A nanobody against a bacterial Smr domain-containing protein

Target sequence: METLDLHGVRHSQVDEKIRCFLNFVDLPCEIVTGNSSEMKTIARKIIKEYNWFCHERDSYNHGTLIVTEDKI

Starting nanobody sequence: QVQLVESGGGVVQTGDSLMLSCTVSGHHSRPSDVGWFRQTPRKQREFVAAIDYTDGITIYGNSVKGRFTVSRDNAKNMVYLRMNSLKPEDTAVYFCAVTYGYKDSSGELILENYWGQGTQVTVSS

The site on the target includes a helical stretch bearing Gln13, Glu16, Lys17, Cys20, Phe21, Asn23 and Phe24, flanked by the amino terminus and by Glu49 and Tyr50. The nanobody meets it with its CDR loops and part of its framework. Numbering is sequential along each chain, and all mutations are in the binder. Every structure and outcome here is computed, not measured. The starting design is the first lead, and each mutant is built on the current lead.

The first mutation is p.Ile57Leu, in CDR2, where isoleucine rests against target Gln13, Glu16 and Lys17. The binder bearing it is predicted to stick less well than the current lead. Leucine keeps Gln13 and Lys17 but loses Glu16, perhaps because its branch lies farther from the backbone.

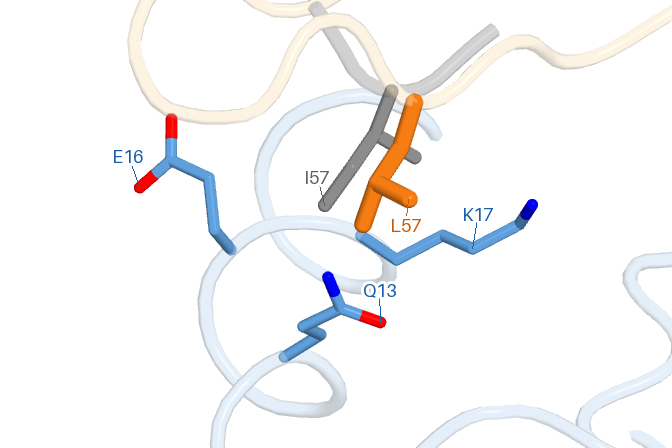
The p.Ile57Leu mutation beside target Gln13, Glu16 and Lys17, with the old side chain gray, the new one orange and target residues blue. The close-ups each come from a single predicted structure, whose polar contacts are dashed; the text goes by what most predictions agree on, which may be fewer bonds.

The mutation p.Ile57Gln puts an amide against the same target residues. Once it is made, the binder is expected to grip far more loosely, and no reliable pose emerges. Although these neighbors have polar tips, their hydrocarbon stems probably suit a nonpolar partner.

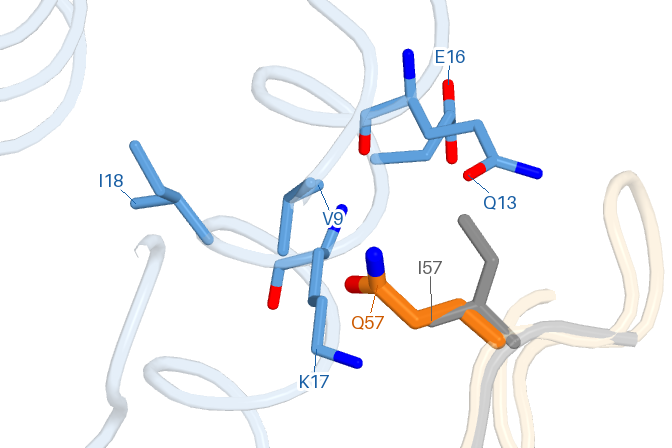
The p.Ile57Gln mutant laid onto the lead's pose, near target Gln13, Glu16 and Lys17.

Next, p.Thr58Glu alters a CDR2 residue whose backbone hydrogen-bonds to target Lys17. With it in the sequence, predicted affinity is much lower, and the placement is uncertain. A backbone bond needs no particular side chain, so the contacts do not explain the loss.

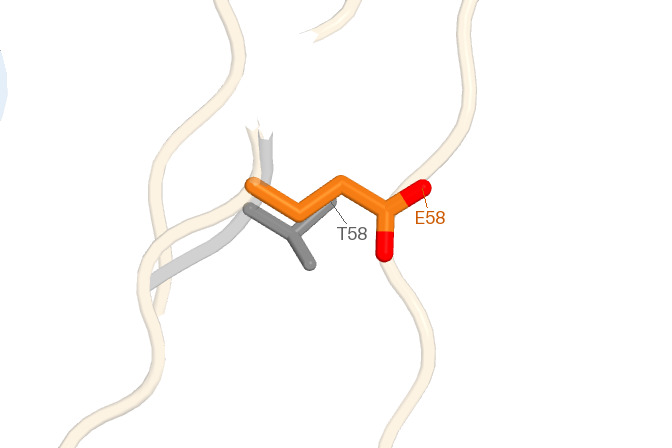
The p.Thr58Glu mutation, with no target residue close enough to draw.

The mutation p.Ile59Val shortens a CDR2 side chain lying against target Lys17, Cys20 and Phe21. Under this change, modelled affinity moves upward, and the mutant becomes the current lead. Valine keeps those contacts, and binder Asn62 gains a hydrogen bond to the backbone of target Thr3. The smaller residue may let the surfaces settle closer.

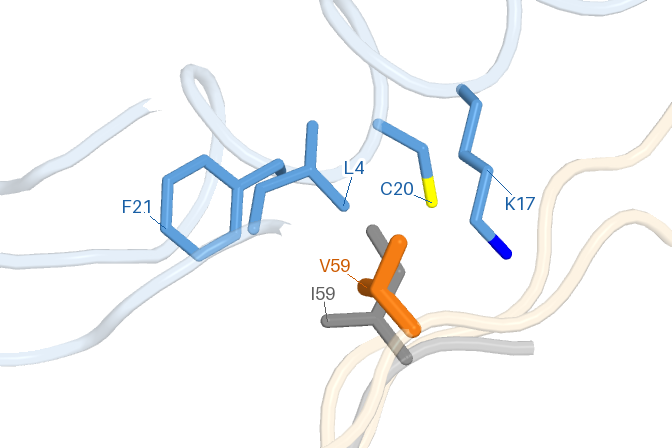
The p.Ile59Val mutation among target Leu4, Lys17, Cys20 and Phe21.

In CDR3, p.Gly101Thr replaces a glycine that has no steady target contact. The binder bearing it is predicted to stick better, and the mutation is carried forward. Threonine only grazes target Asn23, but binder Asp33 now hydrogen-bonds to Asn23, binder Leu111 leans on it, and binder Lys103 forms a salt bridge with target Glu49. Threonine is less flexible than glycine and may steady the loop.

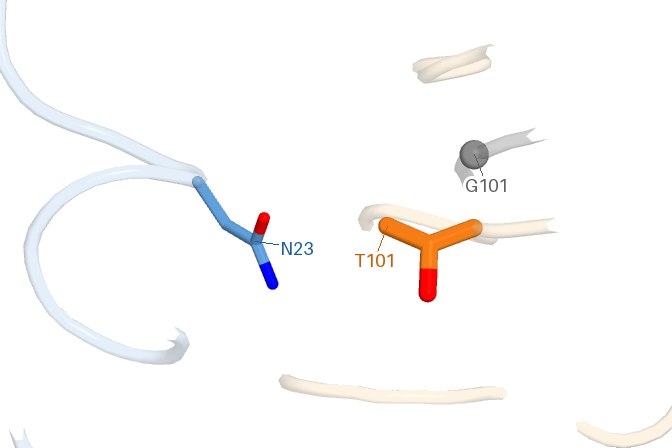
The p.Gly101Thr mutation beside target Asn23.

On this background p.Ile57Leu is tried again, with isoleucine still against target Gln13, Glu16 and Lys17. The mutant is expected to grip about as tightly as the current lead, which keeps Ile57. This time leucine retains Glu16 along with the others, suggesting that its fit depends on the surrounding interface.

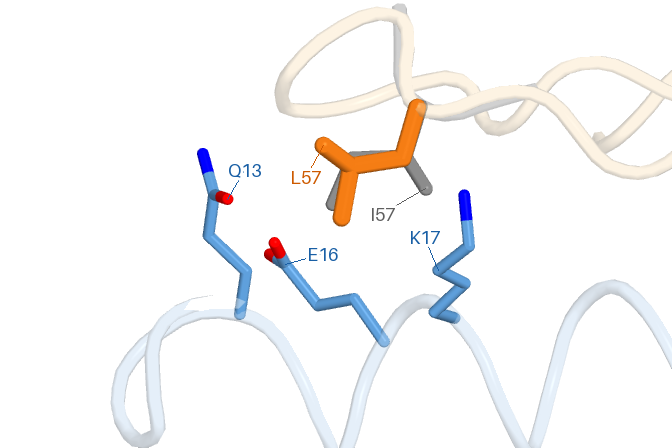
The p.Ile57Leu mutation on the newer background, beside target Gln13, Glu16 and Lys17.

In CDR1, p.Asp33Ile replaces an aspartate that hydrogen-bonds to target Asn23 and lies against Phe24. Computed affinity is far lower, and no dependable pose is found. Isoleucine cannot supply that hydrogen bond, and its branched shape may also fit poorly.

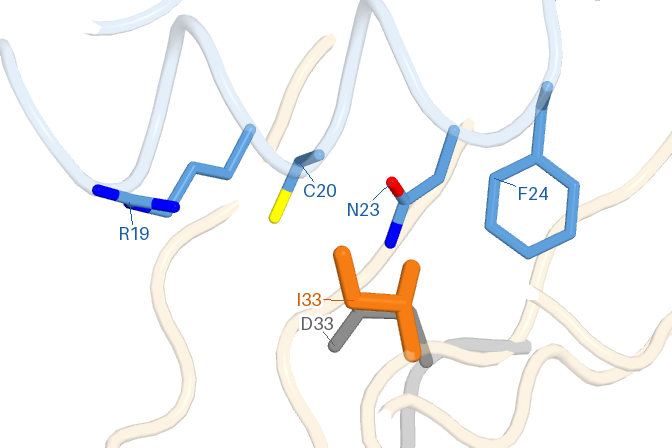
The p.Asp33Ile mutation near target Arg19, Cys20, Asn23 and Phe24.

The mutant p.Gly35Leu/p.Leu109Asp changes a CDR1 glycine that brushes target Phe24 and a CDR3 leucine resting on target Tyr50. Predicted affinity moves sharply downward, leaving the pose unresolved. Crowding near Phe24 and a charge against Tyr50 are both plausible causes, which this pair cannot separate.

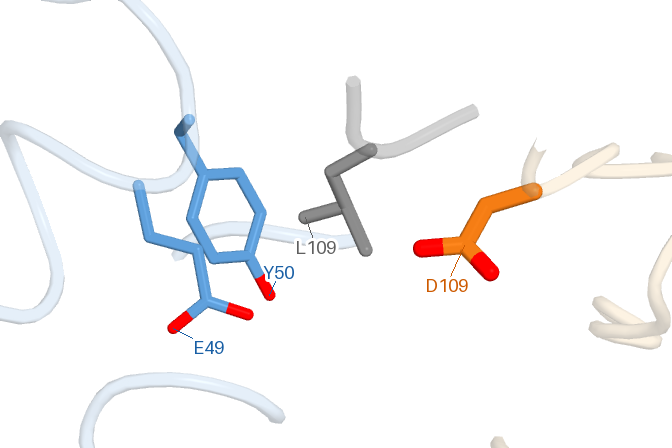
The p.Leu109Asp mutation laid onto the lead's pose, near target Glu49 and Tyr50.

In p.Val34Ile/p.Val59Leu, the CDR1 valine only skims target Phe24, while Val59 meets target Lys17, Cys20 and Phe21. The binder bearing both is predicted to stick far less well. Ile34 still skims Phe24, but Leu59 loses Lys17, and framework Phe47 parts from target Glu2 and Val25. The added bulk may tilt the binder, though either mutation could be responsible.

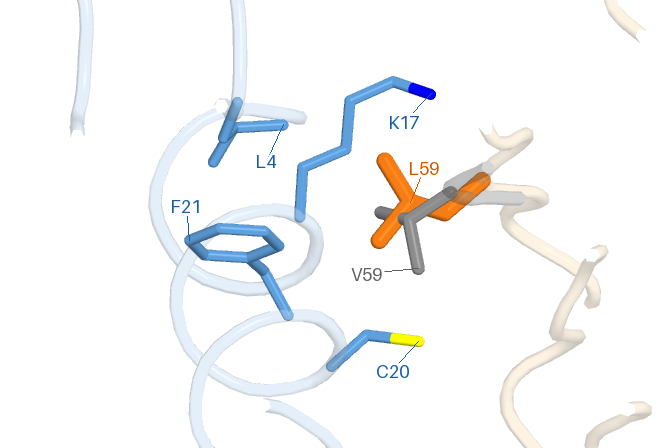
The p.Val59Leu mutation among target Leu4, Lys17, Cys20 and Phe21.

The mutation p.Leu109Lys changes only the leucine on target Tyr50. Once it is made, the modelled grip is much looser, with no trustworthy pose. Despite nearby target Glu49, a positive charge seems a poor substitute for nonpolar contact with the ring.

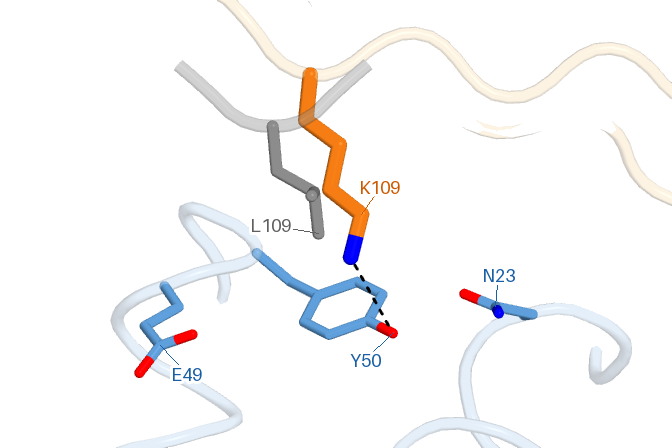
The p.Leu109Lys mutation near target Asn23, Glu49 and Tyr50.

In CDR2, p.Ala50Tyr enlarges an alanine that sits against target Phe24. Affinity is predicted to be far lower, and the binder finds no settled position. Framework Phe37 and Phe47 already flank Phe24, so another ring probably has no room.

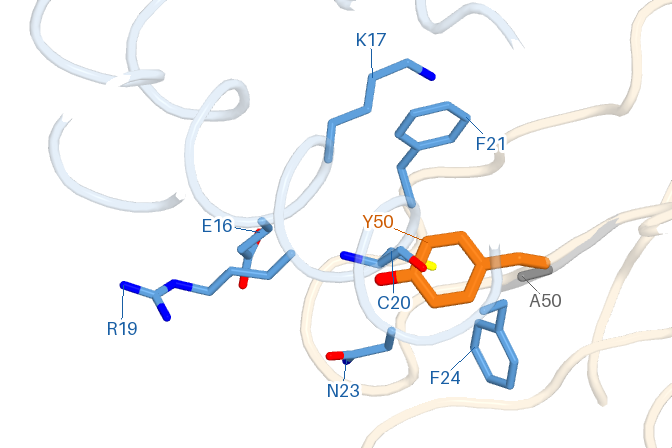
The p.Ala50Tyr mutant laid onto the lead's pose, near target Cys20, Phe21, Asn23 and Phe24.

The mutant p.Asp33Gln/p.Val59Ile changes the aspartate at target Asn23 and Phe24, and the valine at target Lys17, Cys20 and Phe21. Computed affinity falls steeply, and the pose is uncertain. Earlier designs dock with Ile59, which casts suspicion on the longer, neutral Gln33, but its effect is not isolated.

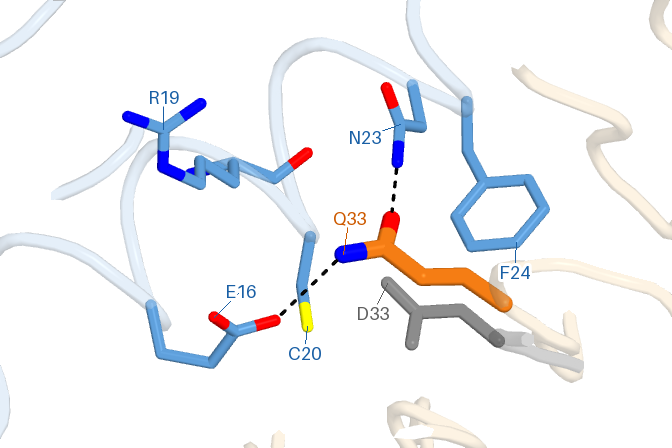
The p.Asp33Gln mutation near target Arg19, Cys20, Asn23 and Phe24.

In p.Val34His/p.Leu111Phe, the valine grazes target Phe24 and the CDR3 leucine rests on target Asn23 and Tyr50. The binder bearing the pair is predicted to stick less well. Both new residues keep those contacts, while binder Arg45 gains a salt bridge with target Asp26 and binder Asn62 leans on target Glu2. The contacts leave the decline unexplained.

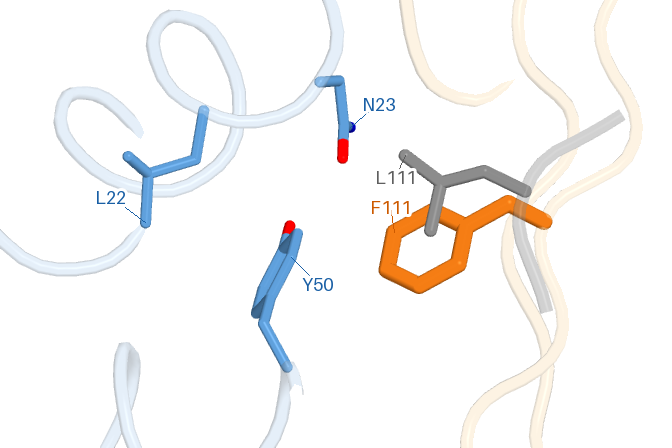
The p.Leu111Phe mutation beside target Leu22, Asn23 and Tyr50.

The mutation p.Thr101Phe replaces the threonine at the edge of target Asn23. The expected grip is far looser, and no pose is credible. Since threonine improves on glycine here, the position seems to accept a compact side chain but not a large ring.

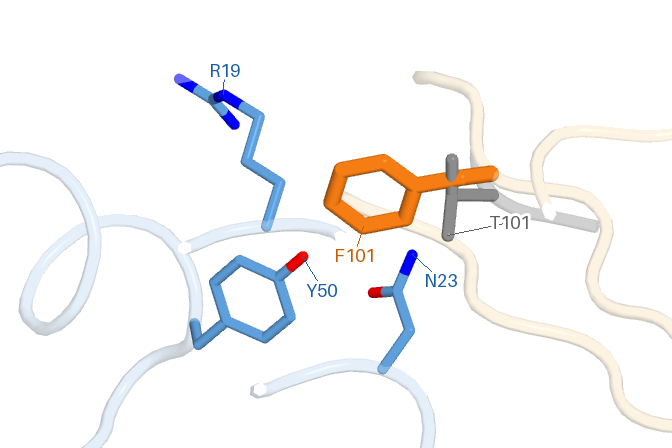
The p.Thr101Phe mutation near target Arg19, Asn23 and Tyr50.

The mutant p.Asp52Ser/p.Thr54Arg changes CDR2, where Asp52 touches target Cys20 and lies near the like charge of target Glu16, which Thr54 only brushes. Predicted affinity is higher, and this becomes the current lead. Ser52 keeps Cys20 and hydrogen-bonds to Glu16, Arg54 lies along Glu16 in a salt bridge, and the backbone of binder Asp55 bonds to it too. Trading repulsion for attraction likely explains the gain, though neither mutation can be credited alone.

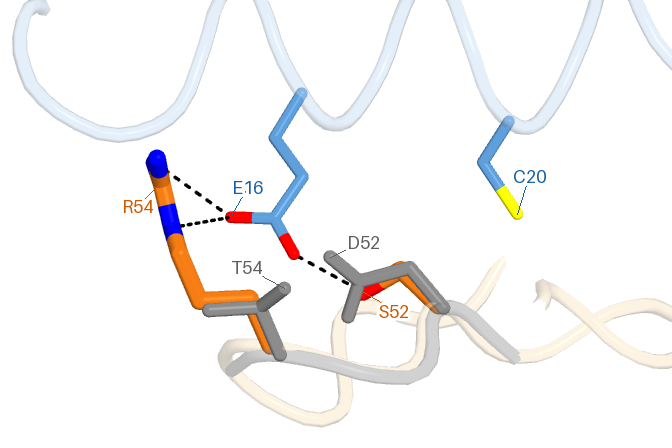
The p.Asp52Ser/p.Thr54Arg mutations beside target Glu16 and Cys20.

The mutation p.Leu109Phe replaces a leucine now touching target Glu49 as well as Tyr50. Modelled affinity hardly moves, and leucine stays. Phenylalanine keeps these contacts, although binder Lys103 loses its salt bridge with Glu49. Unlike the charged replacements, it preserves a nonpolar surface, which is probably what Tyr50 needs.

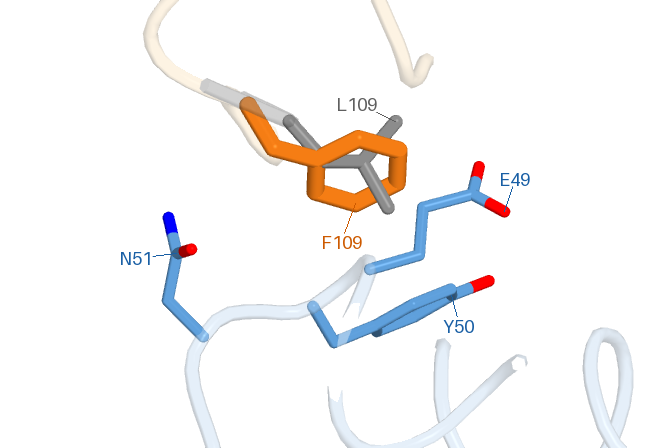
The p.Leu109Phe mutation beside target Glu49, Tyr50 and Asn51.

By itself, p.Val59Ile restores the original residue against target Lys17, Cys20 and Phe21. The binder bearing it is predicted to stick less well than the current lead. Isoleucine keeps those contacts, but the hydrogen bonds from binder Thr58 to target Lys17 and from binder Asn62 to target Thr3 disappear. Binder Arg54 trades packing on target Glu16 for a backbone hydrogen bond. Again, extra bulk here seems to disturb neighboring contacts.

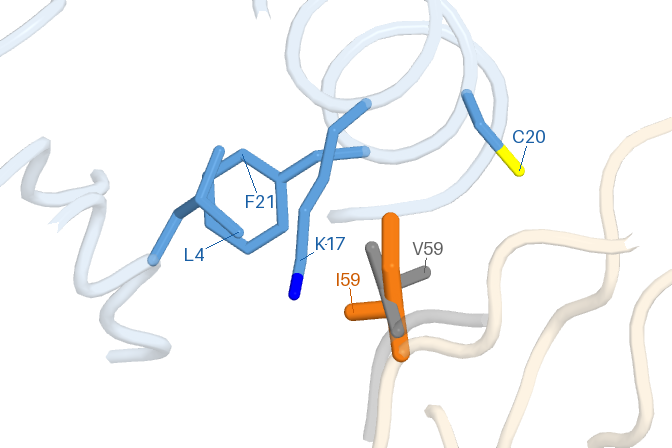
The p.Val59Ile mutation among target Leu4, Lys17, Cys20 and Phe21.

The mutation p.Lys103Tyr replaces the CDR3 lysine that lies against target Glu49 in a salt bridge. The expected grip is about as tight as before, and lysine stays. Tyrosine packs against Glu49 and hydrogen-bonds to it, so a neutral donor can apparently stand in for the charge.

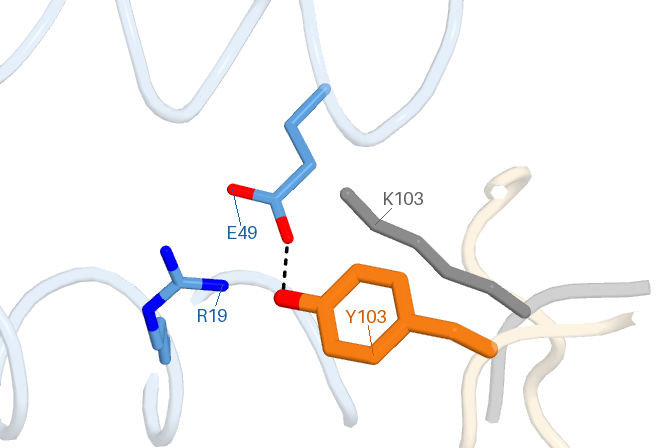
The p.Lys103Tyr mutation near target Arg19 and Glu49.

The best design is p.Asp52Ser/p.Thr54Arg/p.Ile59Val/p.Gly101Thr, which has a confidently modelled interface and is predicted to bind far better than the start.

Final nanobody sequence: QVQLVESGGGVVQTGDSLMLSCTVSGHHSRPSDVGWFRQTPRKQREFVAAISYRDGITVYGNSVKGRFTVSRDNAKNMVYLRMNSLKPEDTAVYFCAVTYTYKDSSGELILENYWGQGTQVTVSS

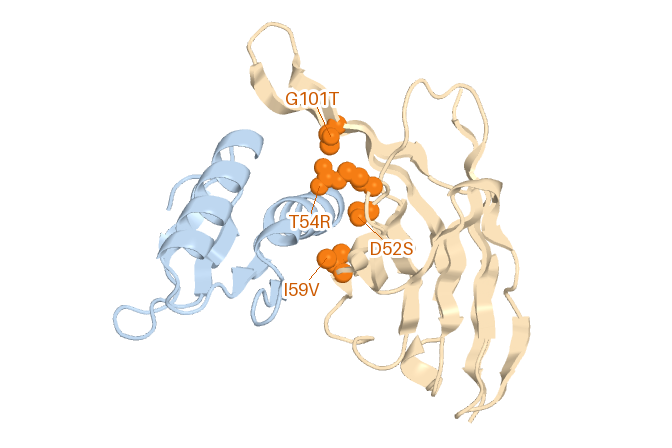
The final complex, with the target pale blue, the binder pale orange and side chains that differ from the start as orange spheres.

The predictions favor a close fit around target Cys20, Phe21 and Phe24, supplied by binder Phe37 and Phe47, a small Ala50, and valine rather than isoleucine at 59. They favor a nonpolar residue at binder position 57, and leucine or phenylalanine at 109 against target Tyr50, with Leu111 alongside. Among polar contacts, they favor Asp33 for target Asn23, with a compact Thr101 nearby, the Ser52 and Arg54 pair for target Glu16, and lysine or tyrosine at 103 for target Glu49. They disfavor large rings at binder positions 50 and 101, glutamine at 57, glutamate at 58, charge at 109, and replacement of Asp33.